Interviewer: The target is small ribosomal subunit protein uS8 from Ruegeria pomeroyi: MNDPIGDMLTRIRNAQLRGKSTVSTPGSKLRAWVLDVLADEGYIRGYEKSTDVNGHPTLNIELKYYEGEPVIRELKRVSKPGRRVYMGVKDIPSVRQGLGVSIVSTPKGVMSDANARSNNVGGEVLCTVF

The starting binder is a nanobody, numbered sequentially: QVQLVESGGGVVQAGGSLRLSCAASGSTSGIYWMAWYRQAPGNVRRLVAAIAAASGFTNYEDSVRGRFTISRDNAENTVSLQMNSLKPEDTAIYYCNVFSEDTYSFDEGTSWGQGTQVTVSS

Modelled complex:
């Protein structure tokens, strides 16, 4: 699959199903920006940048649980290779009436739907999280 | 590193037109967004227009919608801003901006030009 963001989201979901405390993914700036939003919104504890044995960039994601259950309840890829999804700021929907977030790539950075509205920008809707 | 050089600024009477151009050079693979910002005296720098490199999706500040058109040259890495029906309140320094993503590194994602002055007289 040639969807780096989708691959990262799948690794997170699979790691949470197995109750893991951390999960690794190939590193990139876009992946790190998505993780920044997840961390800022309280869905993960954080992440660390590193390199693998071949010197390739790696992100080590610190997963978050509350009372034994993953804090992330849903993690859905929206824009995919082959069918990209762009929305103007007025068209970005609220996730679960504000209980979740959309993660949007905008000219001002990768941010939550709330931050995109505050910055009056639309963009590519990468994923949603609840 | 991406270097940006703006051109096309100048002095024009209200109702006139100008076309700004921005040439990107250096490490231009991974350009995700190309944009124009402006900064009037005493104000913060604000987004005017942006274009997504992959799709051509655009953002416009409300006050310029219908008057300004952002475009990307498919000869590459040049973004232009066609400014029609200029008003005195459009007077500002206009900055080119690039937001880059690199799938193989954690490098800095934002680059700025040095700016070009646009002055619209009454």
């Amino acid at each position: 699959m040639n969807d780096p963001i989708g691959d990262m989201l799948t690794r997170i979901r699979n790691a949470q199903l197995r109750g893991k405390s951390t999960v690794s993914t190939p590193g990139s700036k876009l992946r790190a920006w998505v993780l920044d939003v997840l961390a800022d919104e309280g869905y993960i504890r954080g992440y660390e940048k590193s390199t693998d044995v071949n010197g390739h960039p790696t992100l080590n994601i610190e997963l978050k649980y509350y009372e034994g259950e993953p804090v992330i309840r849903e993690l859905k890829r929206v824009s995919k290779p082959g069918r990209r999804v762009y929305m103007g700021v007025k068209d970005i929907p609220s996730v679960r009436q504000g209980l979740g977030v959309s993660i949007v790539s905008t000219p001002k950075g990768v941010m939550s739907d709330a931050n995109a509205r505050s910055n009056n920008v639309g963009g590519e809707v990468l994923c949603t999280v609840f | 590193q991406v270097q940006l050089v703006e051109s096309g600024g100048g002095v024009v009477q209200a109702g006139g037109s100008l076309r700004l151009s921005c040439a990107a050079s250096g490490s231009t693979s991974g350009i995700y967004w190309m944009a124009w910002y402006r900064q009037a005296p005493g104000n913060v720098r604000r987004l005017v227009a942006a274009i997504a490199a992959a799709s051509g999706f655009t953002n416009y500040e409300d006050s310029v919608r219908g008057r300004f058109t952002i475009s990307r040259d498919n000869a590459e890495n040049t973004v232009s801003l066609q400014m029609n029906s200029l008003k005195p309140e459009d007077t500002a320094i206009y900055y080119c901006n690039v937001f880059s993503e690199d799938t193989y590194s954690f490098d800095e994602g934002t680059s700025w030009g040095q700016g070009t002055q646009v002055t619209v007289s009454s």

Designer: All structures and binding effects here are predicted by computation, not measured.

Interviewer: The first trial is F57M+F106D. In CDR2, F57 rests on the target's Y86, M87, G88 and G122; in CDR3, F106 lies against its G27, S28, K49, P57 and L59. What happens?

Designer: The modelled interface deteriorates sharply. M57 keeps only target Y86 and G122, D106 finds no lasting contact, and the binder's Y32 loses its hydrogen bonds. Both rings probably supply useful packing, but I can't divide the blame.

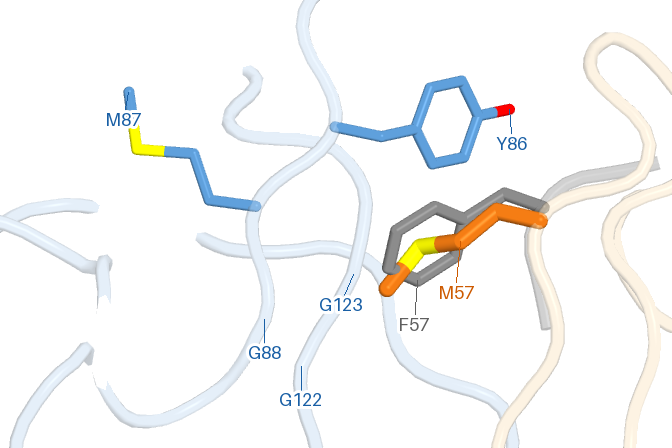
F57M beside target Y86, M87, G88 and G122, with the old side chain gray, the new one orange and target residues blue. Here and below, any dashes link polar atoms that lie close in one sampled model; the text goes by what most predictions agree on, which may be fewer bonds.

Interviewer: And F57L alone, replacing that same ring beside target Y86?

Designer: It ranks far lower, and the nanobody can't be placed reliably. Leucine is hydrophobic too, so the site probably needs the broad, flat face of an aromatic ring.

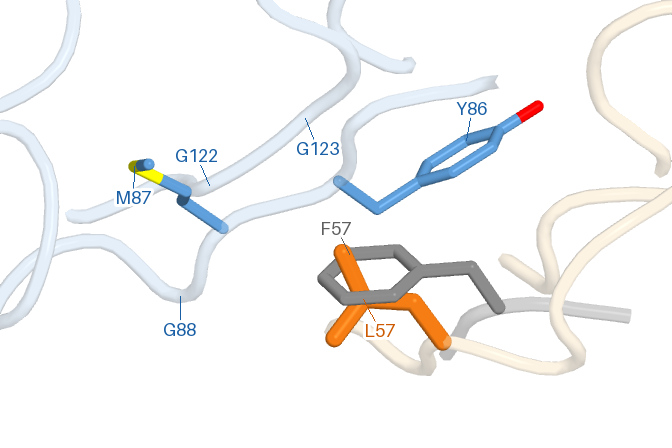
F57L with target Y86, M87, G88 and G122.

Interviewer: Next is N59S. This CDR2 asparagine touches target P107 and hydrogen-bonds to the backbone of G122.

Designer: The predicted effect is negative. Serine only grazes target P107 and V121, and is probably too short for the backbone bond. A new salt bridge from binder E101 to target R84 doesn't compensate.

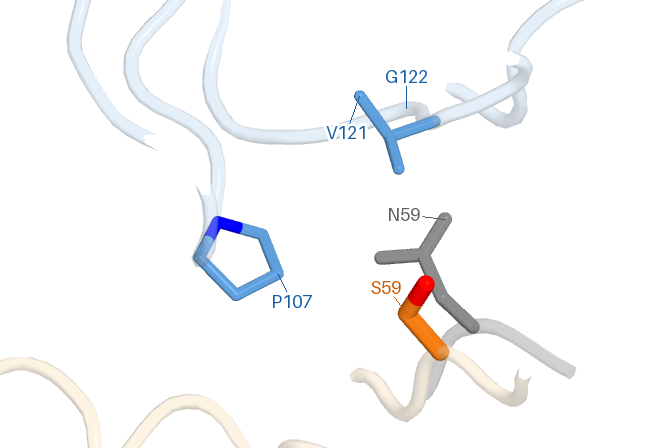
N59S with target P107, V121 and G122.

Interviewer: What about N59R+T103V, changing that asparagine along with a CDR3 threonine that skims target G27 and S28?

Designer: That is expected to be a much weaker binder, with no dependable pose. Arginine may be too long where asparagine fits, though the valine could contribute.

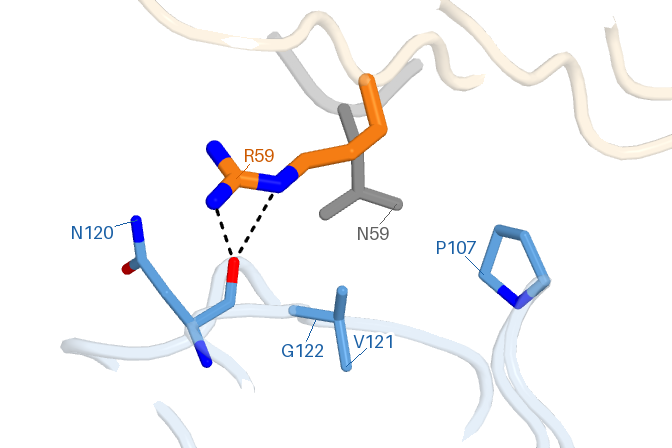
N59R with target P107, N120, V121 and G122.

Interviewer: Then A50T+F99Y. A50 in CDR2 sits against target P107, and F99 in CDR3 against target W33 and G109.

Designer: It is predicted to bind worse. T50 still meets P107 and Y99 the target's W33, but the binder's own W33 loses its hydrogen bond to target S105. Added bulk and polarity at either position may disturb the fit.

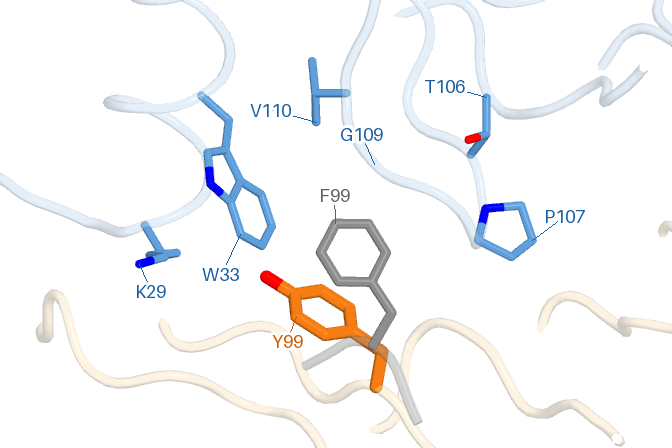
F99Y with target W33, P107, G109 and V110.

Interviewer: How about A54D+E101L? A54 in CDR2 only brushes target Y86, while E101 in CDR3 leans on target L30.

Designer: The modelled interface improves, making this the incumbent. D54 forms a salt bridge with target R84 and a hydrogen bond with Y86, although it sits near the like-charged E124. L101 touches both L30 and W33 on a target helix. Either mutation could be responsible, and a new contact isn't necessarily a useful one.

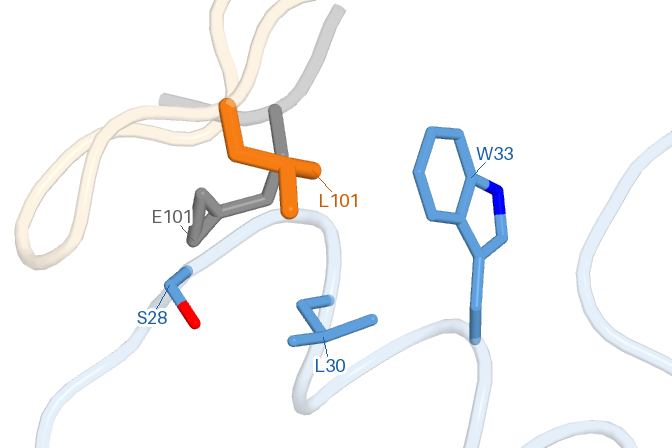
E101L with target S28, L30 and W33.

Interviewer: On that incumbent comes F57Q+D102T+F106D. It replaces the rings at target Y86 and P57, plus a CDR3 aspartate lightly touching target S28 and K29.

Designer: The predicted effect is strongly negative, and no convincing pose emerges. Polar side chains probably can't replace the packing of those phenylalanines, though the individual effects aren't separable.

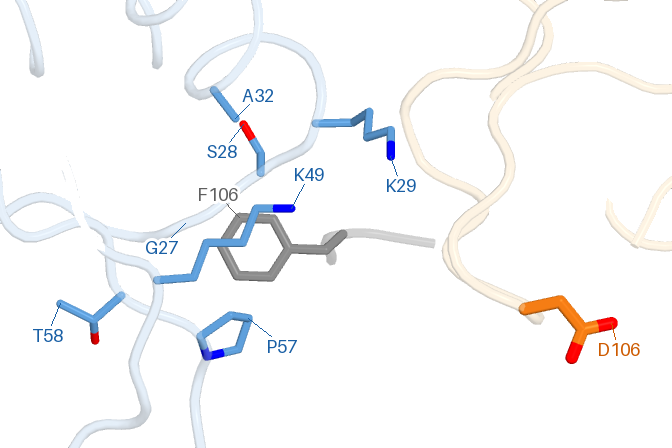
F106D, laid onto the earlier design's pose, with target G27, S28, K49 and P57.

Interviewer: Now Y32L+F99L+L101E. Y32 in CDR1 hydrogen-bonds to target S105 and E124, F99 contacts target W33, and L101 contacts target L30 and W33.

Designer: This ranks higher and takes over as incumbent. L32 gives up the hydrogen bonds and just grazes target L30 and W33. L99 and the restored E101 keep their predecessors' partners. The contacts don't explain the gain, but tyrosine's bonds are evidently dispensable in this combination.

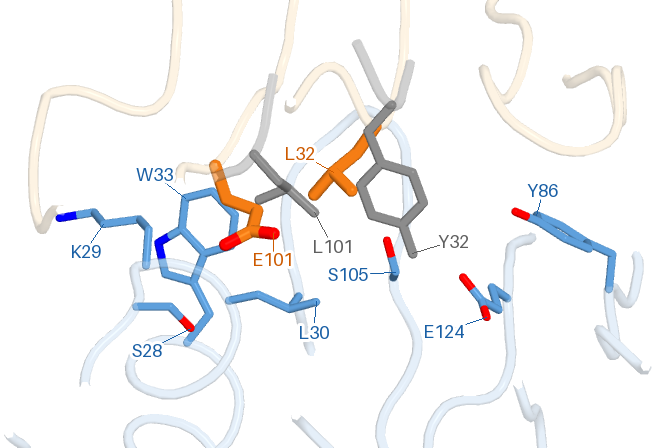
L101E and Y32L with target L30, W33, S105 and E124.

Interviewer: What does L32I+D54I do? L32 has only those light contacts, while D54 bonds to target R84 and Y86.

Designer: The predicted effect is neutral, so the incumbent stays. I32 skims target W33 and S105, and I54 rests against R84. Losing the salt bridge may be offset by that packing, or by removing a negative charge near target E124.

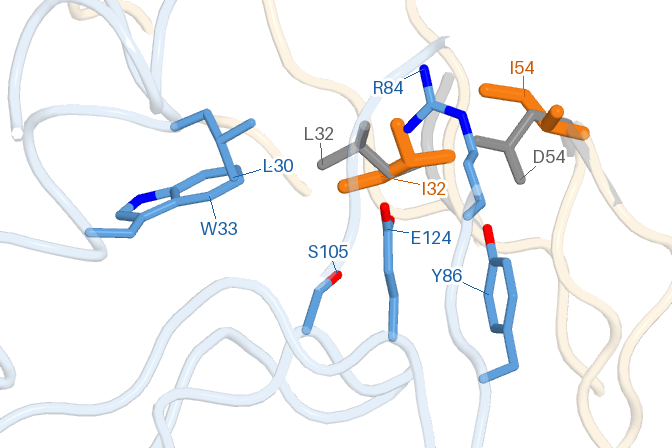
D54I and L32I with target W33, R84, Y86 and E124.

Interviewer: And Y104L, at a CDR3 tyrosine that hardly reaches target P57?

Designer: It ranks about level and isn't kept. Leucine makes the same glancing contact, suggesting the ring contributes little here.

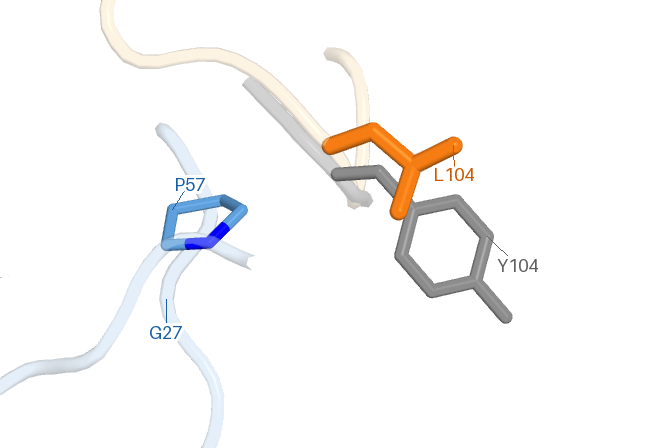
Y104L with target G27 and P57.

Interviewer: D54S changes the aspartate at target R84 and Y86 by itself. How does it fare?

Designer: Predicted binding is essentially unchanged, and D54 stays. Serine keeps the hydrogen bond to Y86 but loses both the attraction to R84 and the repulsion from E124. Those may roughly cancel; in any case, the salt bridge looks optional.

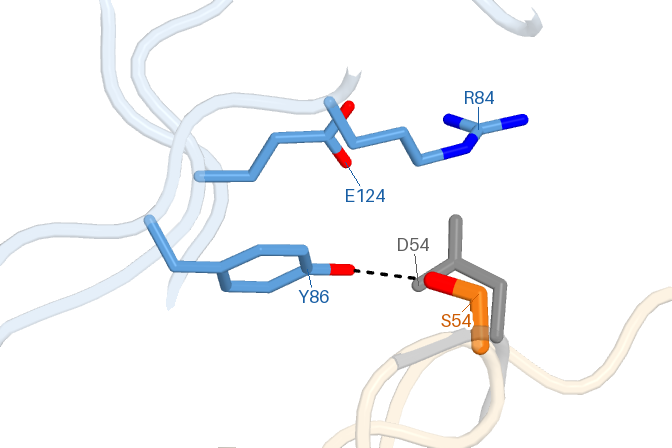
D54S with target R84, Y86 and E124.

Interviewer: Next, E101V+D102Q. E101 lies on target L30 and W33, and D102 brushes target S28 and K29.

Designer: The modelled interface holds steady, and so does the incumbent. V101 keeps both partners, and Q102 grazes K29. Glutamate, leucine and valine all reach that helix from position 101, so their carbon atoms probably matter more than charge.

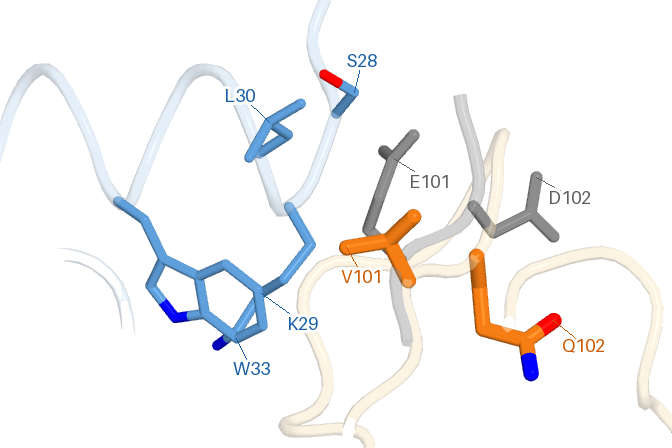
E101V and D102Q with target S28, K29, L30 and W33.

Interviewer: What about D107G, removing a CDR3 side chain that has only faint contact with target K29?

Designer: It is expected to be a stronger binder and becomes the incumbent. The G107 backbone hydrogen-bonds to target W33. Binder D102 now packs against target K29 and bonds with it backbone to backbone, while binder S105 also hydrogen-bonds to K29. Glycine permits backbone angles other residues disfavor, which may let the loop settle against the helix.

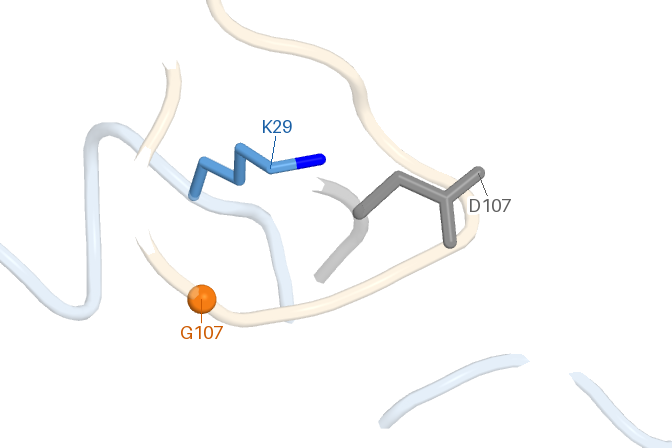
D107G with target K29, the old binder laid onto the new pose.

Interviewer: Then W33D+S55T. The binder's W33, in CDR1, contacts target Y86, S105, T106, P107 and G123, hydrogen-bonding to S105 and the T106 backbone. S55 in CDR2 touches target Y86.

Designer: It is predicted to bind far worse, with no trustworthy pose. I suspect the lost tryptophan, since a small, charged aspartate can't cover the same surface, but neither mutation is tested alone.

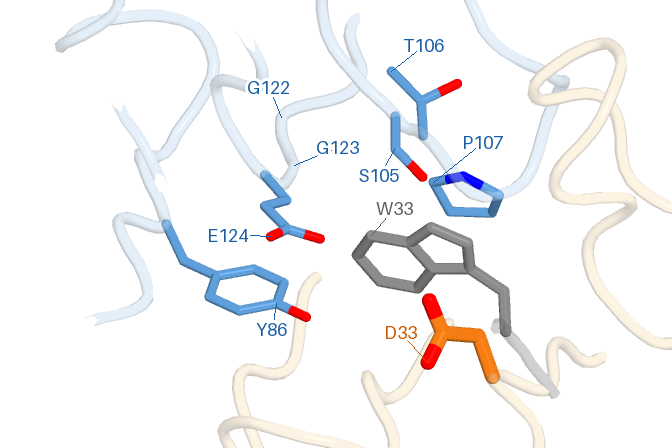
W33D, laid onto the earlier design's pose, with target Y86, S105, T106 and P107.

Interviewer: And A50D, at the alanine against target P107?

Designer: The modelled interface deteriorates badly. D50 still touches P107, but binder N59 loses its contact there, and D54 its hydrogen bond to target Y86. A carboxylate pressed against proline probably sheds water without gaining a partner, and may crowd its neighbors.

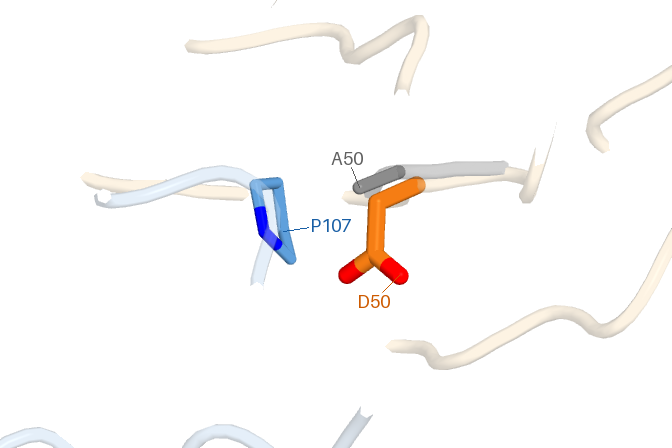
A50D with target P107.

Interviewer: What of S55Y, at the serine touching target Y86?

Designer: It ranks about the same, leaving the incumbent in place. Tyrosine also packs against Y86, so there seems to be room for a ring but no reward for it.

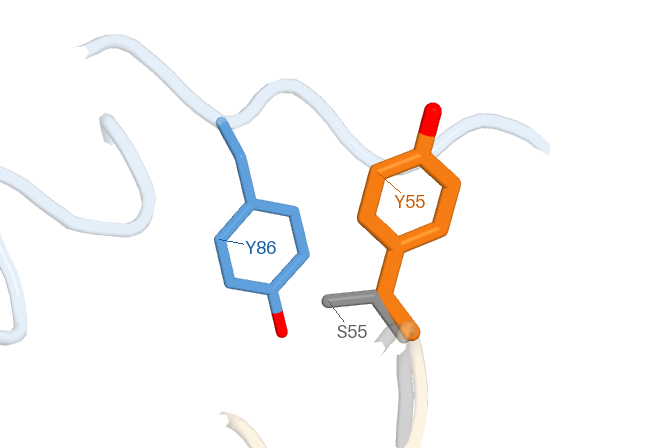
S55Y with target Y86.

Interviewer: Which design is best overall?

Designer: The one carrying Y32L+A54D+F99L+D107G. It ranks far higher than the start, and its interface is predicted with confidence: QVQLVESGGGVVQAGGSLRLSCAASGSTSGILWMAWYRQAPGNVRRLVAAIAADSGFTNYEDSVRGRFTISRDNAENTVSLQMNSLKPEDTAIYYCNVLSEDTYSFGEGTSWGQGTQVTVSS

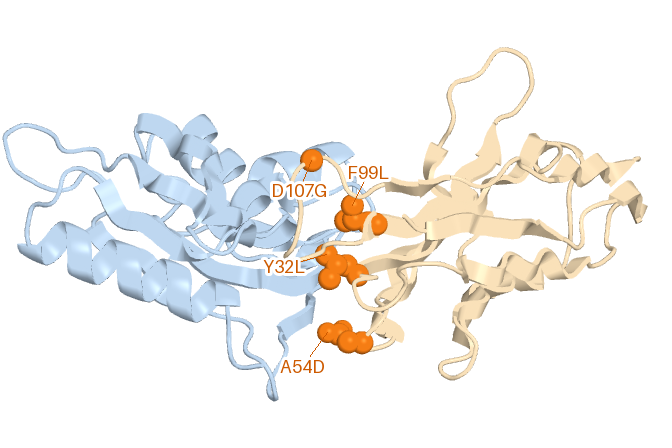
The whole final complex, with the target pale blue, the binder pale orange and side chains that differ from the start as orange spheres.

Interviewer: So what does this target want from a binder?

Designer: The predictions favor aromatic side chains on its main contact patches: binder W33 over target Y86 and S105 through P107, F57 against target Y86 and M87, and F106 by target G27, S28, P57 and L59. The evidence is most direct for F57, since the other two change only alongside further mutations.

Near target P107, they favor a small, nonpolar A50, and N59 for its hydrogen bond to the G122 backbone. Along the target helix holding K29, L30 and W33, they favor glycine at binder position 107, with CDR3 making backbone hydrogen bonds. Leucines at binder positions 32 and 99 do well as part of a combination, while 54, 55, 101 and 104 tolerate varied side chains.

They argue against replacing the main aromatics, putting charge at position 50, shortening N59, or assuming that every salt bridge adds binding strength.